# Minibinder variants against malonyl CoA-acyl carrier protein transacylase

Target, from Buchnera aphidicola: MNLKISMIFPGQGLQKNQKLLHLNKINNIIKKTFEEASEYLNYNIWNLIKKPFNILIKHEYIQPIILTSSISIYRFWKDLGGIDPHLSTGHSLGEYSALICSHSITFSDGLKLIHKREKMMKQCTKKFNMQMKVVIGIKKNIILKIFKKNLLTNKVNISSINSKKQIIISGYKTSIKKVSLECKKIGAKIINLPTNIVSHCFIMKKIKRKFSKQIKKISIKKTKYPVINSISIKKQISKYTIQKSLIKQLFQTVQWKKTMDFIIPKSDLILEMGTNNFLTKLHKNNKNIKFIPMNNLKNINITLNLLKK

Starting binder: MKEEEIEELADEGNYKEALKLFKKALKEADDEDANILFSYLYILFYSANEDLADQFMDAYEENKKERKKKR

Co-folded model of the target and the binder:
């Protein structure tokens, strides 16, 4: 039986770096991938993965670490005879990982681009005093109504729709505080994200031109297998569409729920290619599809065995 | 910070031990580390085990009240 697998690549979140260290004991392709990334960055990111999460989450190399983690897990999978996916996608930063694994962007170019993007976004976030929060328990349309009623539609936006009732918002700090209070009044839970970067936010239009110049310097090839853009829910095939999508991702809403609504019915298995299992847990209650976090040898072997049948 | 151990206990179904360890970790953390620990565990478990996520929330809010009193 030829199972249709899809790969999903995580964005920024909890890093379970002990999972990488365990995989590395089995096959040192993990460490070799981090050494390769460190050469491209002129900075040793392998030494960083042992640091506590509360330090790593704010480190200037956190996004390179997340990206390299995903690439190392993909390489580990391929080294054991794993196949390429039918479809792939990434949550935010994870789209770069998907494009690298599909041979559209080189690991070197993607890594350097992400590091530059992270620096630009951090500076922009600080300059304009921006904030990002997770709204739990209320739907998008209710949140948009709150924006409108408080005359804040130009000062806040929806950054990501992870599920029907898990929605990330961003905007000016004072405006986000006001929206948060209004959401709490109607029963929402508001979670502070301990990040110094907002993403998928209107303010990032201010770095659009500078970022576009960086993208134009890299070689972009046709993807080996389809990569679904989480903004437009379209296959990214050509250089132009990939460039446009990565630029728009800076300031347009991540449509994660809609992307998964597209991918799930086209898949027999969905592999989460990262150190944690946030995306797997996000979709735990979907009874018709199996999500497998690829952060441990047991799950990797189980998946390889299923594909041999 | 114990975040990986708490998650592993919860994934194994050891909810009482996961919550006990979470409460201990909150007492040992400053305000920023407590928020980091809570935020990621809540977001991680909200869709997978809402009851456990709510218990993390309750413990975090109780810890926050205790921190306020000590100041």
């Amino acid at each position: 039986m030829n199972l249709k697998i899809s790969m999903i690549f995580p964005g920024q979140g909890l890093q379970k770096n002990q999972k990488l260290l365990h995989l590395n004991k089995i096959n040192n392709i993990i460490k070799k991938t981090f050494e390769e990334a460190s050469e491209y960055l002129n900075y040793n990111i392998w030494n960083l993965i042992k640091k506590p999460f509360n330090i790593l989450i704010k480190h200037e190399y956190i996004q390179p670490i997340i990206l390299t983690s995903s690439i190392s897990i993909y390489r580990f999978w391929k080294d054991l005879g794993g196949i390429d996916p039918h479809l792939s996608t990434g949550h935010s930063l994870g789209e770069y990982s998907a494009l690298i694994c599909s041979h559209s962007i080189t690991f070197s170019d993607g890594l350097k681009l992400i590091h530059k993007r992270e620096k630009m976004m951090k500076q922009c976030t600080k300059k304009f005093n921006m904030q990002m929060k997770v709204v739990i328990g209320i739907k998008k349309n209710i949140i948009l109504k709150i924006f409108k009623k408080n005359l804040l539609t130009n000062k806040v936006n929806i950054s990501s729709i992870n599920s029907k009732k898990q929605i990330i918002i961003s905007g000016y700090k004072t405006s986000i505080k006001k929206v948060s209070l209004e959401c709490k009044k109607i029963g929402a839970k508001i979670i502070n994200l301990p990040t110094n970067i907002v993403s998928h936010c209107f303010i990032m239009k201010k770095i659009k031109r500078k970022f576009s110049k960086q993208i134009k310097k890299i070689s972009i090839k046709k993807t080996k297998y389809p990569v679904i853009n989480s903004i437009s829910i379209k296959k990214q095939i050509s250089k132009y569409t990939i460039q446009k999508s990565l630029i728009k991702q800076l300031f347009q809403t991540v449509q994660w729920k809609k992307t998964m609504d597209f991918i799930i019915p086209k898949s027999d298995l969905i592999l989460e290619m990262g150190t944690n299992n946030f995306l797997t847990k996000l979709h735990k209650n979907n009874k018709n599809i199996k999500f497998i976090p690829m952060n441990n040898l047991k799950n990797i072997n189980i998946t390889l065995n299923l594909l041999k049948k | 910070m114990k975040e990986e151990e708490i998650e592993e206990l919860a994934d194994e179904g050891n909810y009482k031990e996961a919550l006990k360890l979470f409460k201990k970790a909150l007492k040992e953390a400053d305000d920023e580390d407590a928020n980091i620990l809570f935020s990621y565990l809540y977001i991680l478990f909200y869709s997978a085990n809402e009851d456990l996520a709510d218990q993390f929330m309750d413990a975090y809010e109780e810890n926050k009240k205790e921190r306020k009193k000590k100041r």

All structures and binding outcomes here are computed predictions, not measurements.

## E3D/D11E/S47F

Under E3D/D11E/S47F, the predicted interface becomes much weaker. In helix 3, F47 packs against target Q166 and L282 but loses serine's backbone hydrogen bond to target N285. In helix 1, D3 loses a marginal contact and E11 keeps the salt bridge to target K281. Binder E8 and S39 also lose polar contacts, so the swaps may shift the fit. The starting design remains the current lead.

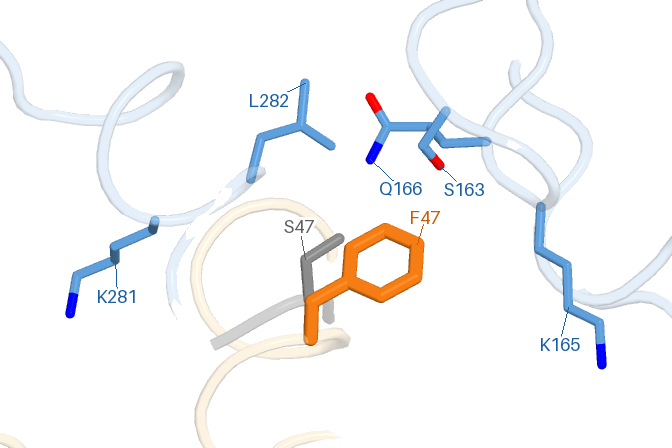
S47F near target Q166, K281 and L282, with the old side chain gray, the new one orange and target residues blue. These views use one predicted model apiece and draw its polar contacts as dashes; a bond that most other predictions lack is treated as absent in the text.

## E3N/E7R/E8Y

E3N/E7R/E8Y sharply weakens predicted binding, and the model cannot place the binder reliably. In the current lead, E7 and E8 pair with target K16 and K19. Removing three acids and adding an arginine probably suits this lysine-rich surface poorly.

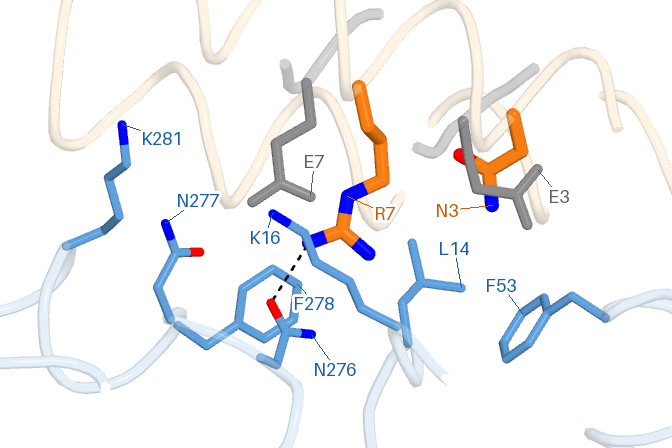
E7R and E3N near target L14, K16 and F53.

## E8D/Y40M/L44M

E8D/Y40M/L44M is favorable for predicted binding and becomes the current lead. D8 pairs with target K16 as well as K19. Where Y40 touches only target L14, the flexible M40 also reaches G13 and P194. M44 keeps target F278 but leaves K281. Helix 1 gains further polar contacts, including a salt bridge from D11 to target K16, while binder I36 and S39 lose contacts. No single swap can take the credit.

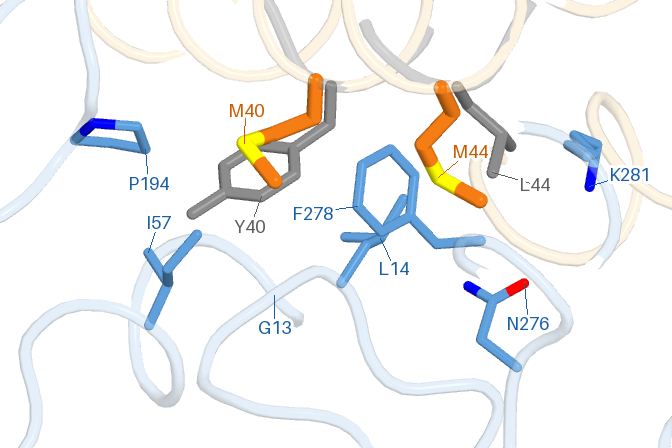
Y40M and L44M near target G13, L14, P194 and F278.

## E7S/Y46W/D54E

With E7S/Y46W/D54E, the modelled interface becomes stronger, and this variant is now the current lead. The larger W46 ring extends packing from target I136 to G137 and K165. In helix 4, E54 forms a salt bridge with target K189, where the shorter aspartate has no lasting contact. S7 trades glutamate's packing and its hydrogen bond to target N276 for a hydrogen bond to K16. Any of these may contribute.

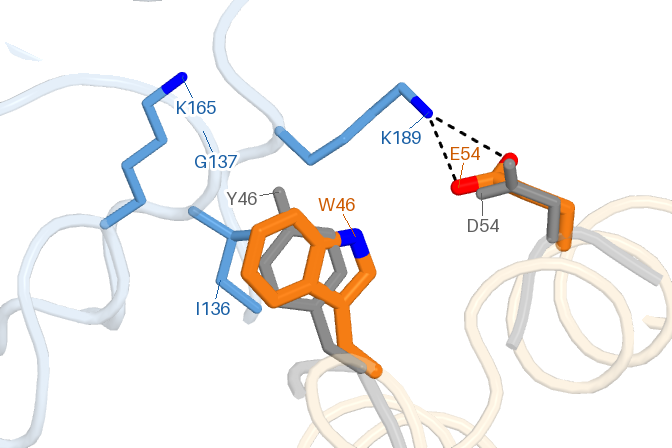
Y46W and D54E near target I136, G137, K165 and K189.

## E4R/Y42M/A48S

E4R/Y42M/A48S weakens predicted binding. E4 hydrogen-bonds to the backbone of target N17, Q18 and K19, whereas R4 bonds to that of Q15 and K51. Y42 spans target I136, K189 and I191, but M42 touches only I191. S48 keeps alanine's contacts. Binder W46 shifts and E54 loses its salt bridge, suggesting that the tyrosine helps organize this patch.

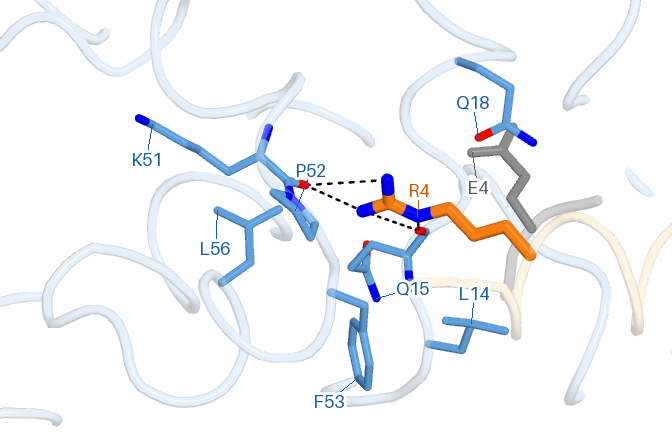
E4R near target Q15, Q18 and K51.

## D11L/I36S/I43N

D11L/I36S/I43N is highly unfavorable for predicted binding, leaving no dependable bound arrangement. In the current lead, D11 pairs with target K16 and K281, I36 covers target F53, N54 and P194, and I43 rests on target V134, I191 and F278. The variant likely mismatches both kinds of surface, with a hydrocarbon facing lysines and polar groups facing hydrophobic residues.

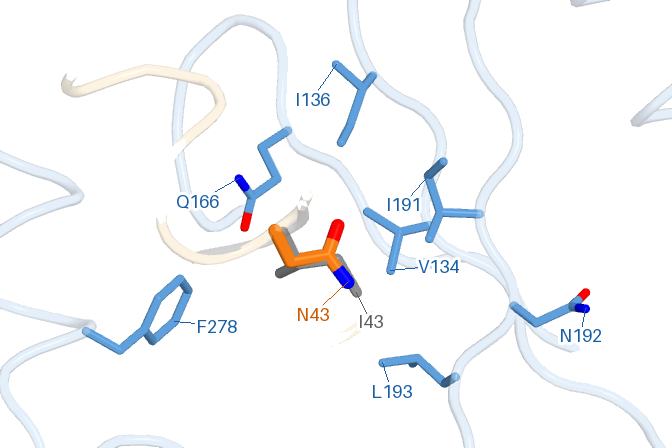
I43N near target V134, I191 and F278, with the variant laid onto the earlier design's pose.

## I36A/S47E/A48N

Under I36A/S47E/A48N, the predicted interface is neither stronger nor weaker, so the current lead stays. A36 retains only target P194. E47 adds a hydrogen bond to target S163, and N48 replaces packing on target K284 with a backbone hydrogen bond. These bonds may offset the lost packing, or the full bulk of I36 may be dispensable.

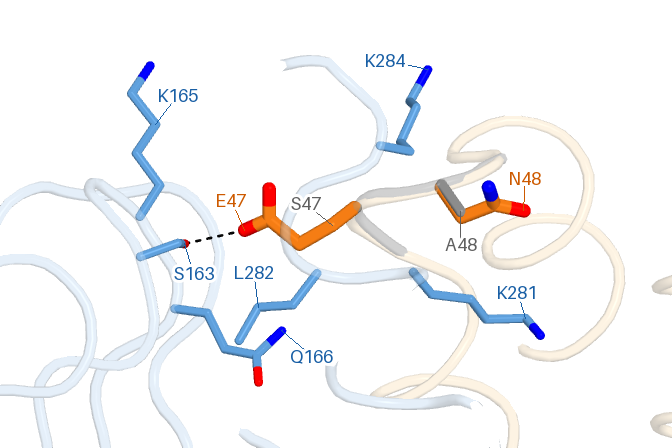
S47E and A48N near target S163, K281, L282 and K284.

## M1H/D11E/Y42W

M1H/D11E/Y42W greatly reduces predicted binding. At the N-terminus, H1 leaves target N54 and only grazes nearby residues. E11 preserves aspartate's salt bridges and hydrogen bond, and W42 touches the same residues as tyrosine. Binder S47 loses target L282, but these modest changes do not explain so large a drop.

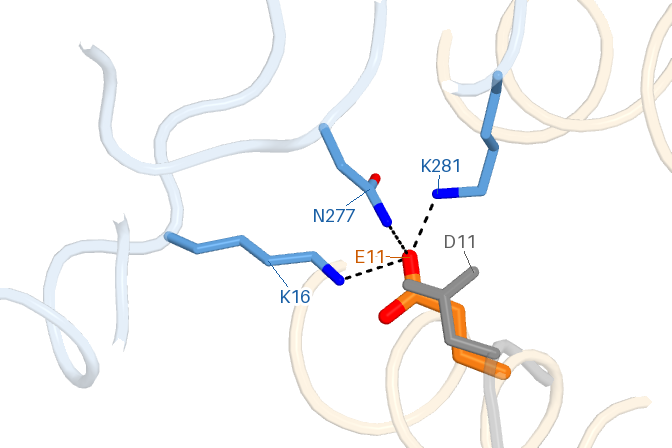
D11E near target K16, N277 and K281.

## D11F/D33E/I43V

D11F/D33E/I43V is predicted to be strongly unfavorable for binding. F11 packs against target N277 and K281 but cannot form salt bridges, a plausible cost. E33 still bonds to target N54, and V43 keeps isoleucine's partners while adding a backbone hydrogen bond to target Q166. Binder N35 loses its bond to target N192.

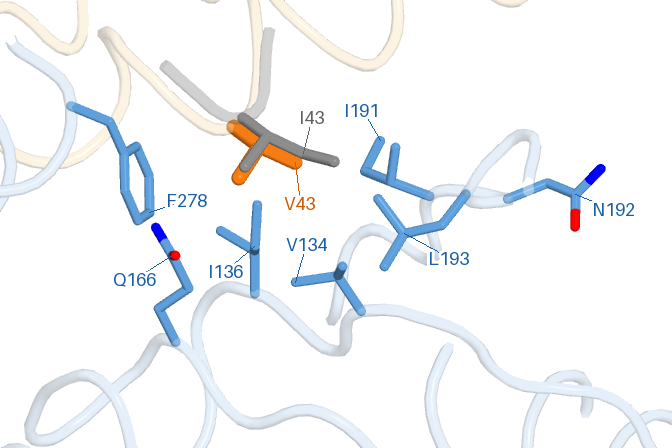
I43V near target V134, Q166, I191 and F278.

## M1Q/D11Y/E54Y

With M1Q/D11Y/E54Y, the interface is expected to become far weaker, and no convincing complex emerges. The tyrosines replace acids that pair with target K16, K281 and K189, while Q1 replaces the methionine resting on target N54. Lost charge pairing may contribute, although even the charge-preserving D11E appears only in poor variants.

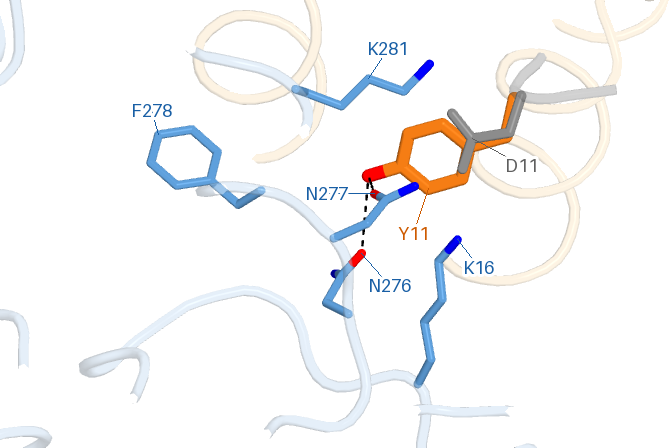
D11Y near target K16, N277 and K281.

## E32K/I36L/S39Y

E32K/I36L/S39Y lowers predicted binding. K32 turns a salt bridge with target K58 into a likely repulsion. L36 adds contact with target I57, and Y39 packs on target I191, N192 and P194, but serine's hydrogen bond to the N192 backbone disappears. Binder N35 also loses its bond to that residue, and M40 leaves target P194.

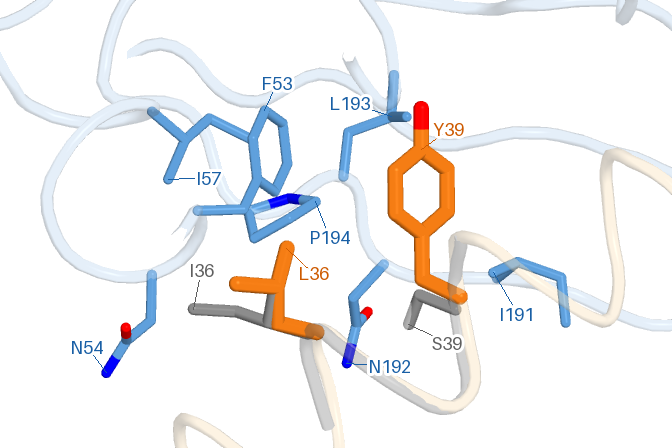
I36L and S39Y near target F53, I57, N192 and P194.

## S7A/S39K/Y42F

S7A/S39K/Y42F is very unfavorable for modelled binding. A7 lacks the hydroxyl that bonds to target K16. K39 keeps the bond to the target N192 backbone, and F42 keeps tyrosine's packing partners. However, binder N35, I36 and F38 each lose a contact, perhaps because the long lysine unsettles this part of helix 3.

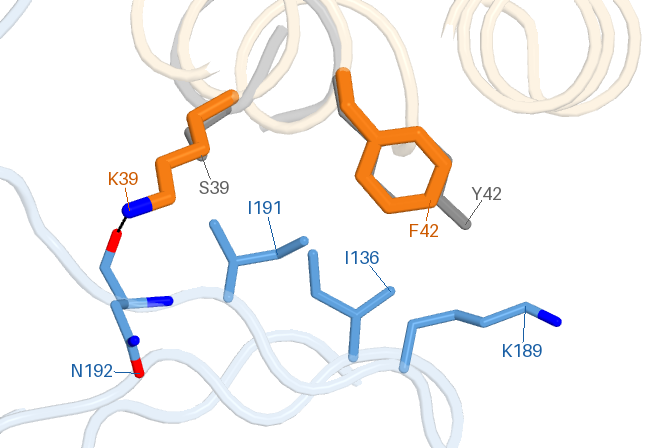
Y42F and S39K near target I136, K189, I191 and N192.

## E3A/E4I/D11Q

Under E3A/E4I/D11Q, the computed interface becomes weaker. A3 and I4 retain some packing but lose the glutamates' hydrogen bonds to the target backbone at F53 and N17 through K19. Q11 hydrogen-bonds to target K16 and N277 without aspartate's salt bridges, and binder D8 loses target K19. Neutral side chains appear to be poor substitutes for this acidic cluster.

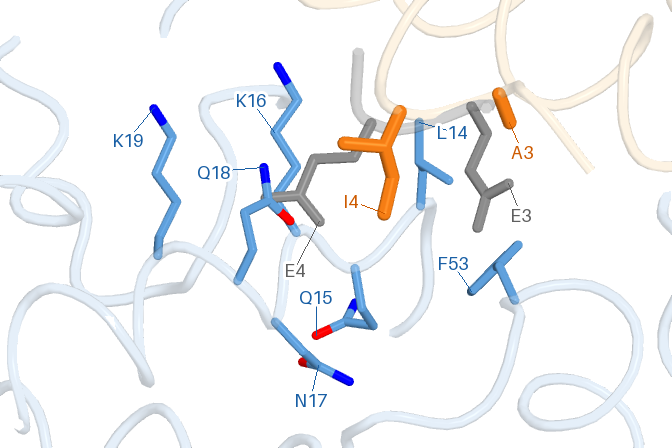
E4I and E3A near target L14, K16, N17, Q18, K19 and F53.

## D33H/F45E/E54W

D33H/F45E/E54W has essentially no effect on predicted binding and is not kept. H33 still packs on target N54 but loses the hydrogen bond, and W54 gives up the salt bridge to target K189. E45 adds a salt bridge to phenylalanine's packing on target K281, which may compensate.

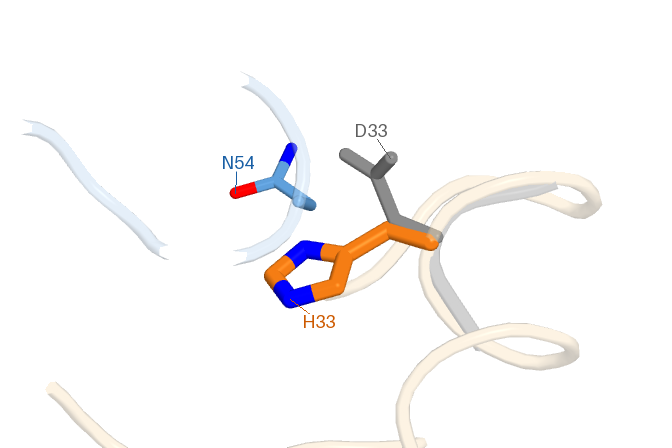
D33H beside target N54.

## Final design

The best design overall carries E8D/Y40M/L44M and E7S/Y46W/D54E. It has a confidently modelled interface and is predicted to bind better than the start.

Final sequence: MKEEEISDLADEGNYKEALKLFKKALKEADDEDANILFSMLYIMFWSANEDLAEQFMDAYEENKKERKKKR

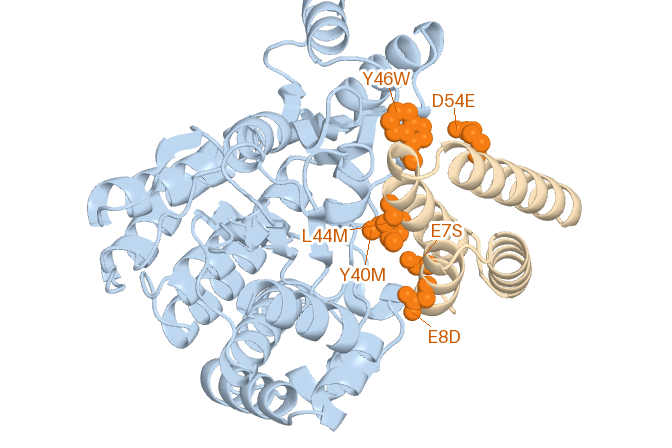
The whole final complex, with the target pale blue, the binder pale orange and side chains that differ from the start as orange spheres.

## What the predictions favor

Every variant combines several swaps, so preferences at single positions are inferences.

On helix 1, the predictions favor acids: E3 and E4 bonding to the target backbone, and D8 and D11 facing target K16, K19 and K281. Every variant that replaces D11 fares worse, even with glutamate. A small polar serine works at position 7.

On helix 3, they favor hydrophobic packing: M40 against target L14 and P194, Y42 and W46 around target I136, and I43 against target V134, I191 and F278. Even conservative replacements of Y42 or I43 occur only in weaker variants. Binder positions 33, 36, 45, 47, 48 and 54 tolerate some combinations of swaps.

The predictions argue against stripping acids from helix 1, placing a positive charge at position 32 opposite target K58, and putting bulky side chains at position 39, where serine bonds to the target N192 backbone.